# Design review: antibody Fv variants against an EthD domain-containing protein

Target, an EthD domain-containing protein: MFKLITLLKRRPGMTREAFRDHYESRHRLIGEKYLTGFADHYVRRYVEPLPGGGEPGHDVIMEIWLPDRARFEALMRRLAEPEAAAEIAEDEERLFDRAATLTFTVSEVASVMN

Starting Fv, with heavy and light chains each numbered sequentially: VH: QVQLQESGPGLVKPSETLSLTCTVSGFFDRSYLYHWVRQAPGKGLEWLGVIAITGIKEYNTPFTSRLTISVDTSKNQFSLKLSSVTAADTAVYYCARGASYPLDHWGQGTLVTVSS VL: EIVLTQSPDFQSVTPKEKVTITCRASQSIKKFLHWYQQKPDQSPKLLIKHASTLMSGIPSRFSGSGSGTDFTLTINSLEAEDAATYYCQQSKEFPLTFGQGTKLEIK

Co-folded model of the target and the binder:
Amino acid sequence: MFKLITLLKRRPGMTREAFRDHYESRHRLIGEKYLTGFADHYVRRYVEPLPGGGEPGHDVIMEIWLPDRARFEALMRRLAEPEAAAEIAEDEERLFDRAATLTFTVSEVASVMN
Amino acid sequence: QVQLQESGPGLVKPSETLSLTCTVSGFFDRSYLYHWVRQAPGKGLEWLGVIAITGIKEYNTPFTSRLTISVDTSKNQFSLKLSSVTAADTAVYYCARGASYPLDHWGQGTLVTVSS
Amino acid sequence: EIVLTQSPDFQSVTPKEKVTITCRASQSIKKFLHWYQQKPDQSPKLLIKHASTLMSGIPSRFSGSGSGTDFTLTINSLEAEDAATYYCQQSKEFPLTFGQGTKLEIK
């Protein structure tokens, strides 16, 4: 299982409400369009600070899960196609602070809970 | 505040390999695509290829057998190697980037002359 | 591959005049057409992306229009600093291609 994690921050001057509305009504649909057939999961986790916690550095933890590296590489090629890249980048400009974006994969070790 | 800077030898002998490096100051991340473009003296712009930090790349058709573009994320660099050069490869070589395929930032360019 | 043909190749223009440069694609490229300015001894500069979107910091006298196969770059009230070569570029499909260029000179 290949889990791609992206930390995202709303662009300056945008409210958290406007950000979530745009993401779920527009950017999510663009994501679903290009991820369908490739990703097993596409999840947006909106950060909700606990009382007394500092200001979080990001607003969303976005996850894309892929079965293996071959599917990840195939997805990266699809996203680099000129029309796909243009549609995605254009909407990202309206939504995200691109300088704050962090993308990485994780290895996962789980405890058994009873 | 992004800057791109080409570096490499300005003179290359015929049949040898042209090798250039672009150093990116500022933001160097998967959200950008990195390109090489060249311009022969007095001529127009010719796109050579593109690379993403993930290693995904595309080359212009005439160059697929001679061109290698690579990335070194530890140095914030991407590189061009063009093998078996001739005088026709004499050009100013630019590195450039964009969030997609419009190229919003360009290096200053470096002249590479292919001559005996 | 998609061929972009610019017109005219060269134009000598008086300051304050309106200038129109065209770019014709060999097949539909929808709105995936971009315009660059290259002044003598300088790198190209992106003026307009996706046919009509003016880049930040570019003077409002520049505008772009068109879709499909026929595209236009317009300079309203030309200034001396606009003397340059202008290129269109398509990003509908690989390989990315440029037009041959249009050189503008000031009379």

Every structure and binding effect here comes from a model that predicts complexes and scores their interfaces, not from measurement.

## 1. Heavy D29Q, A99D and S100I

The first candidate combines heavy D29Q in CDR-H1 with A99D and S100I in CDR-H3, and scores below the starting design, which remains the incumbent. Originally, heavy Asp29 grazes target Thr101, Ala99 rests against target Arg98, and Ser100 meets target Ala85. The candidate cannot be placed reliably, so its contacts are unknown, and no single swap can be blamed.

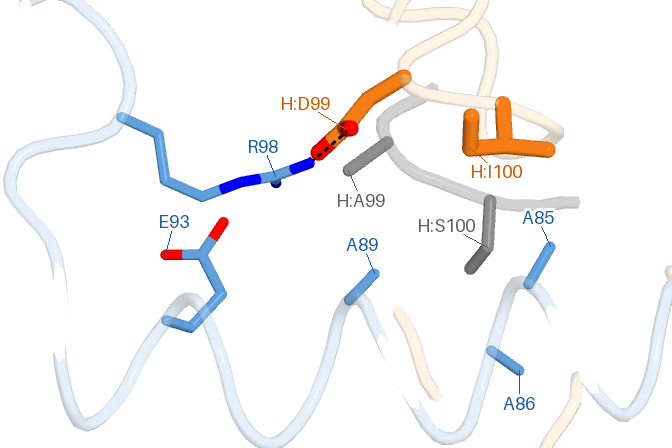
Heavy A99D and S100I, with old side chains in gray, new ones in orange, and target residues, including Ala85, Glu93 and Arg98, in blue. In every panel, a dashed line is a polar contact in that particular model; only those that persist from model to model count as bonds in the text.

## 2. Light K49Y

The framework swap light K49Y is predicted to diminish binding. Lys49 forms a salt bridge with target Glu93, which a neutral tyrosine cannot reproduce. The lost charge pairing is a likely cause, though the new complex is too uncertain to confirm it.

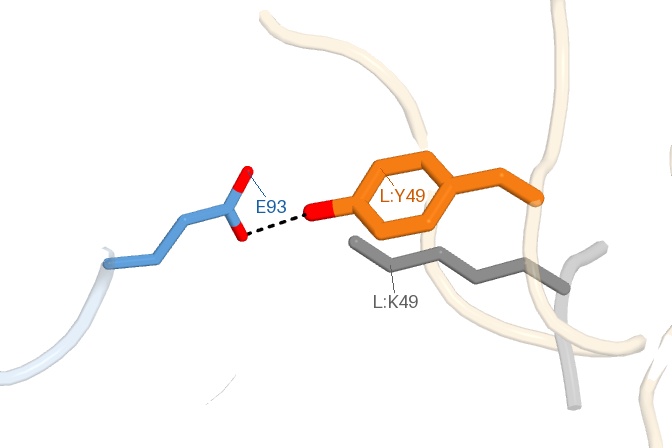
Light K49Y beside target Glu93.

## 3. Heavy S31N, light F32V and S91E

With heavy S31N, light F32V and light S91E, predicted binding is reduced. In the incumbent, heavy Ser31 lies against target Arg98, light Phe32 covers target Glu83 and Ala86, and light Ser91 just reaches target Pro82. No dependable arrangement emerges for the candidate. Losing the aromatic ring or adding an acid near target Glu83 could each hurt, but the effects are not separated.

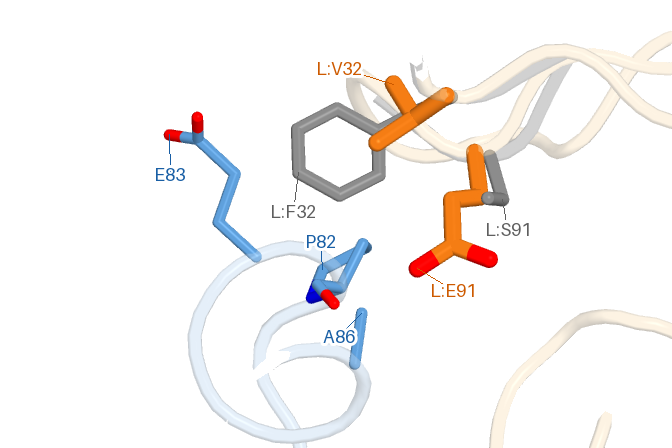
Light F32V and S91E, overlaid on the incumbent's pose, with target Pro82, Glu83 and Ala86.

## 4. Heavy Y101F

Heavy Y101F, in CDR-H3, scores below the incumbent. Tyr101 hydrogen-bonds to the backbone of target Ala80 while nestling against Ala80, Pro82 and Ala85. Phenylalanine lacks only the hydroxyl, yet its complex is not confidently modelled, which suggests that the hydrogen bond helps seat this loop.

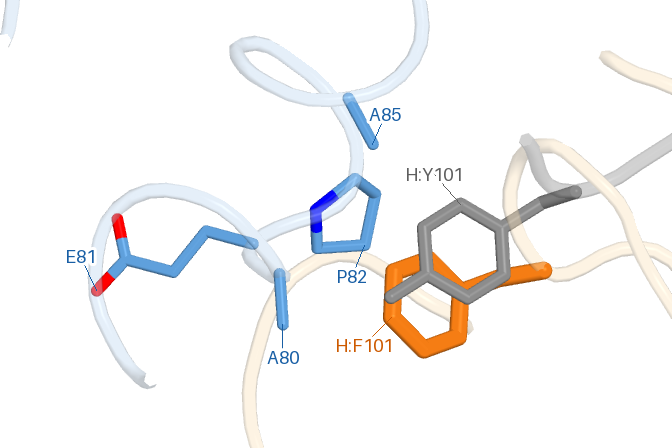
Heavy Y101F among target Ala80, Glu81, Pro82 and Ala85.

## 5. Heavy S31D

Predicted binding is reduced by heavy S31D in CDR-H1. Ser31 contacts target Arg98, so an aspartate might be expected to form a salt bridge, but there is no trustworthy structure to show one. The cost of partly burying a charge may outweigh any attraction.

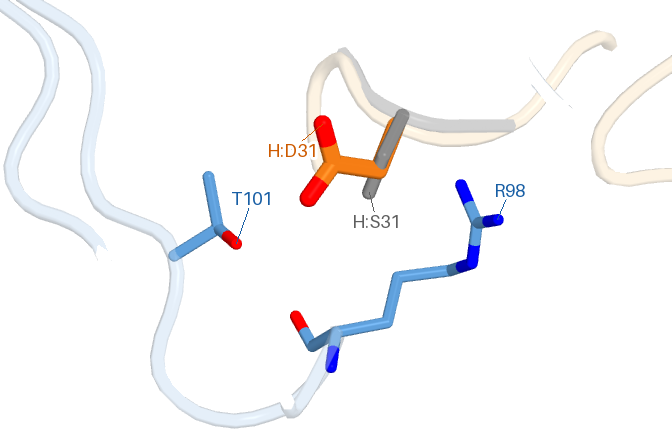
Heavy S31D, overlaid on the incumbent's pose, near target Arg98 and Thr101.

## 6. Light F94T

The candidate carrying light F94T in CDR-L3 scores below the incumbent. Phe94 sits against target Pro82, and aromatic faces pair well with proline rings. Small, polar threonine probably cannot supply that surface, although its placement is unresolved.

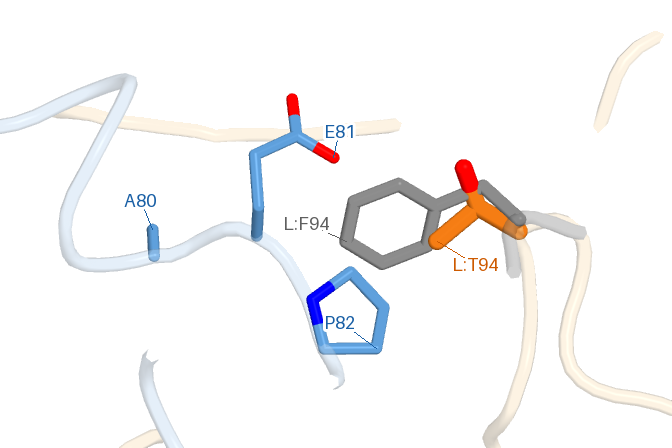
Light F94T, overlaid on the incumbent's pose, with target Ala80, Glu81 and Pro82.

## 7. Heavy Y101K

Heavy Y101K is predicted to diminish binding. A flexible cation replaces the ring that fits against target Ala80, Pro82 and Ala85, and the model finds no convincing way to dock the result. Nearby target glutamates apparently do not compensate for the tyrosine's shape and backbone hydrogen bond.

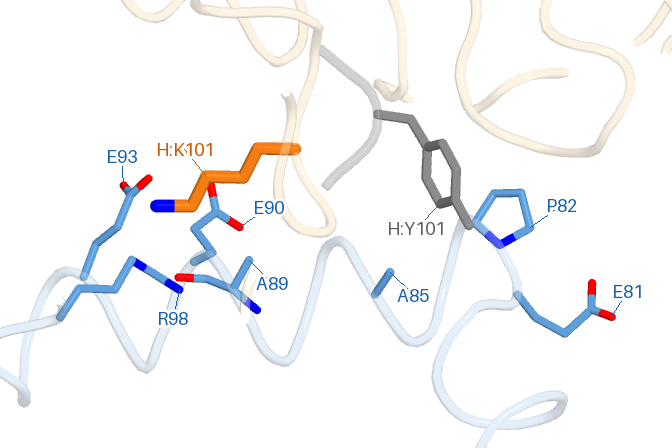
Heavy Y101K, overlaid on the incumbent's pose, with target residues including Glu81, Pro82, Ala85 and Glu90.

## 8. Light F94V

With light F94V, the candidate scores below the starting design, which is still the incumbent. Valine is hydrophobic but much smaller than the phenylalanine that meets target Pro82. Its contacts are uncertain, but alongside the threonine result, this suggests that a nonpolar side chain also needs reach or a flat face here.

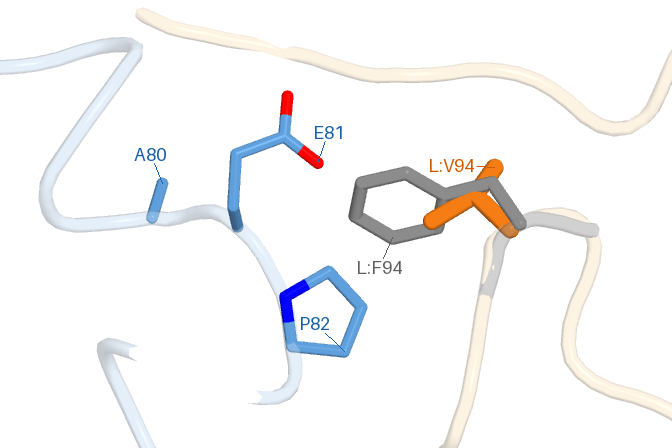
Light F94V, overlaid on the incumbent's pose, with target Ala80, Glu81 and Pro82.

## 9. Heavy L33Y

Heavy L33Y, in CDR-H1, is predicted to boost binding greatly, and this candidate becomes the incumbent. Leu33 makes no consistent contact, whereas Tyr33 reaches target Ala80 and Ala85. Heavy Ile56 also gains contact with target Ala80. The small alanines leave room for a ring, so the tyrosine plausibly fills a gap at the patch already held by heavy Tyr101.

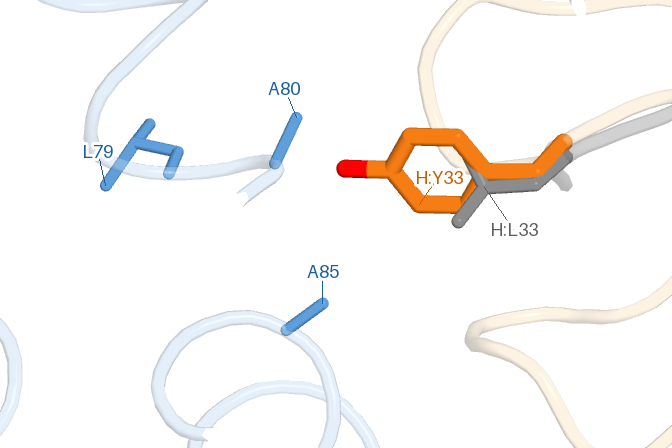
Heavy L33Y with target Leu79, Ala80 and Ala85.

## 10. Heavy R30T

Predicted binding is improved by heavy R30T in CDR-H1, which joins Tyr33 in the incumbent. Arg30 lies against and hydrogen-bonds to Thr103 on a target strand, while Thr30 only brushes it. The contacts therefore do not explain the gain. One possibility is that holding a long, charged side chain here costs more than its hydrogen bond returns.

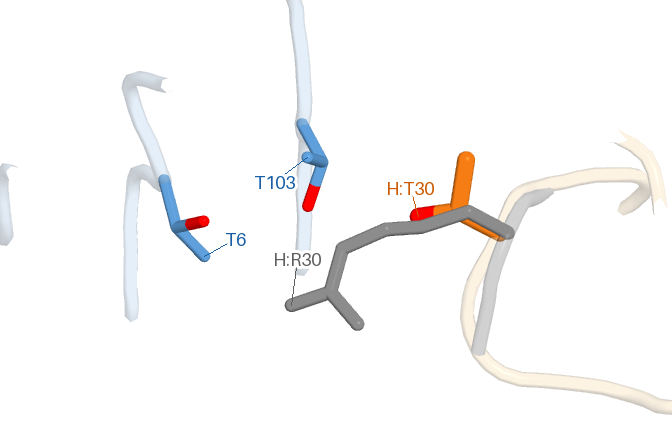
Heavy R30T near target Thr6 and Thr103.

## 11. Heavy F27Q, D29L and T54L

Heavy F27Q and D29L in CDR-H1, together with T54L in CDR-H2, leave predicted binding essentially unchanged, so the incumbent stays. Gln27 gives up the phenylalanine's contact with target Ala99, and Leu29 loses a marginal one with target Thr101. Leu54 keeps target Met76 and adds Thr103, while heavy Phe28 picks up target Leu102. Gains and losses may cancel, or none may matter much.

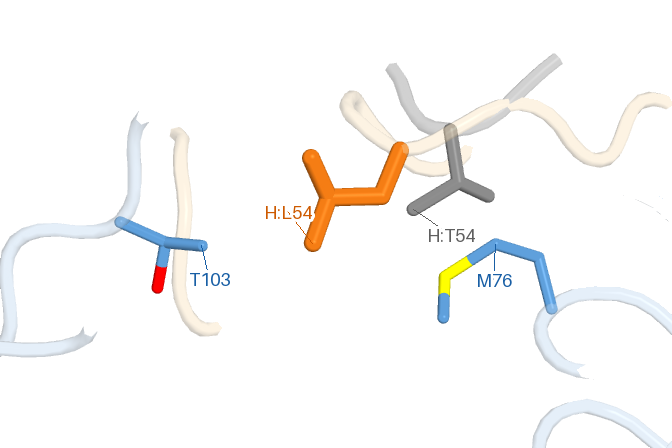
Heavy T54L with target Met76 and Thr103.

## 12. Heavy Y32D

Heavy Y32D, in CDR-H1, scores below the incumbent and is dropped. Tyr32 leans against target Arg98, and Asp32 replaces that packing with a salt bridge. A ring along the arginine seems to be worth more than a charge pair that must compete with water.

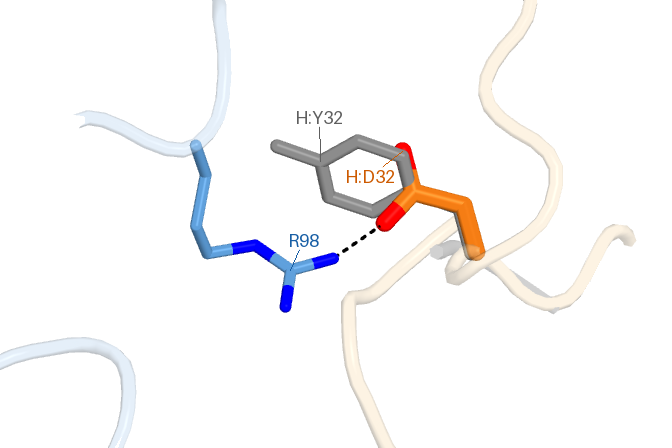
Heavy Y32D beside target Arg98.

## 13. Light F94N

Light F94N sharply reduces predicted binding. Where Phe94 presses against target Pro82, Asn94 hardly reaches it. Threonine, valine and asparagine all fall short at this position, which points to a need for a broad nonpolar surface over the proline.

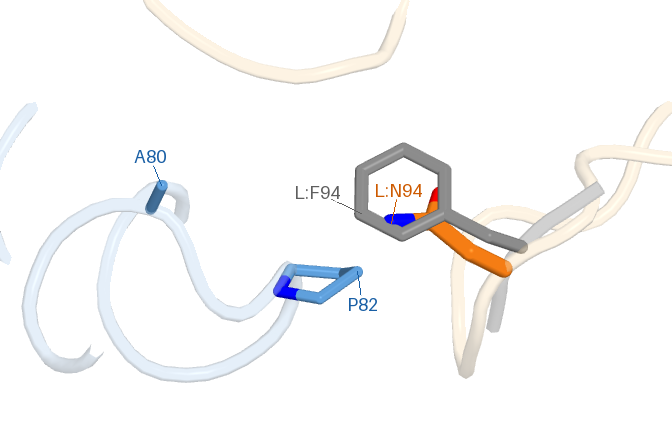
Light F94N with target Ala80 and Pro82.

## 14. Heavy A99S, S100A and Y101H

The CDR-H3 swaps heavy A99S, S100A and Y101H together score far below the incumbent. Ser99, like the alanine before it, only skims the target, while Ala100 keeps target Ala85 and adds Ala86. His101 retains the hydrogen bond to target Ala80 and the contact with Pro82, but no longer packs against Ala80 or Ala85.

Elsewhere, heavy Tyr33 gains a hydrogen bond to the backbone of target Leu79, and heavy Ile56 loses target Ala80. Thinner coverage of the alanine patch is a plausible cause, though the swaps are not isolated.

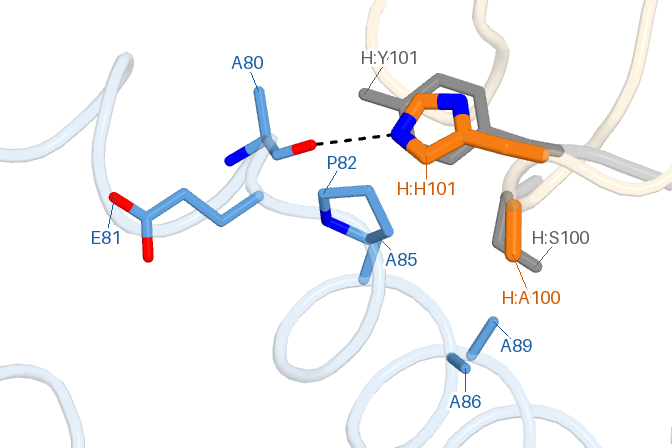
Heavy Y101H and S100A with target residues including Ala80, Pro82, Ala85 and Ala86.

## 15. Heavy T30Y and I56T, light S91A

With heavy T30Y, heavy I56T and light S91A, predicted binding is improved, and the candidate becomes the incumbent. Tyr30 settles against target Thr103, which Thr30 only grazes. In CDR-H2, Thr56 keeps target Arg77 but gives up Met76 and Ala80. Light Ala91, like the serine, remains at the fringe of target Pro82. An uncharged ring against the strand could account for the gain, but the credit belongs to the swaps as a group.

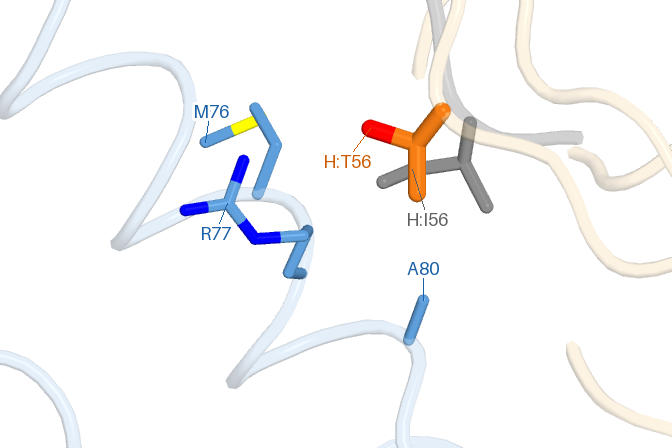
Heavy I56T with target Met76, Arg77 and Ala80.

## The resulting design

Candidate 15 ranks highest overall and scores far above the start. Relative to the starting sequence, it carries heavy R30Y, L33Y and I56T, and light S91A, and its interface is modelled with confidence.

Final Fv: VH: QVQLQESGPGLVKPSETLSLTCTVSGFFDYSYYYHWVRQAPGKGLEWLGVIAITGTKEYNTPFTSRLTISVDTSKNQFSLKLSSVTAADTAVYYCARGASYPLDHWGQGTLVTVSS VL: EIVLTQSPDFQSVTPKEKVTITCRASQSIKKFLHWYQQKPDQSPKLLIKHASTLMSGIPSRFSGSGSGTDFTLTINSLEAEDAATYYCQQAKEFPLTFGQGTKLEIK

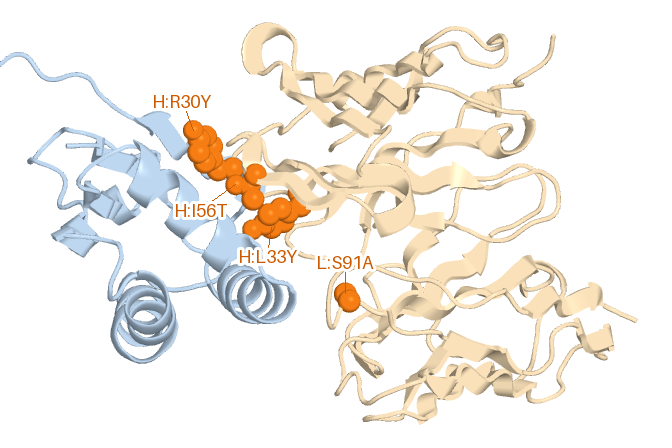
The whole final complex, with the target in pale blue, the binder in pale orange, and side chains that differ from the start as orange spheres.

## What this target wants from a binder

The predictions favor aromatic coverage of target Ala80, Pro82 and Ala85. Heavy Tyr33 gives the largest predicted gain from a single swap, heavy Tyr101 supplies both a ring and a backbone hydrogen bond, and light Phe94 covers the proline. Further along, target Arg98 is better served by tyrosine than aspartate at heavy 32. Near target Thr103, uncharged residues are favored at heavy 30: threonine on its own evidence, and tyrosine as part of a combination.

The target's acidic residues meet basic and polar light-chain side chains. In the final model, light Lys30 and Lys92 pair with target Glu83, light Lys49 bridges to target Glu90 and Glu93, and light His50 hydrogen-bonds to target Glu90. Of these, only Lys49 is tested by a swap. Light Phe32 adds packing against target Glu83 and Ala86.

The predictions disfavor shrinking light Phe94, replacing heavy Tyr101, trading light Lys49 for tyrosine, and placing aspartate at heavy 31 or 32 opposite target Arg98. An added salt bridge or hydrogen bond is no assurance of better predicted binding, especially when aromatic packing is lost in exchange.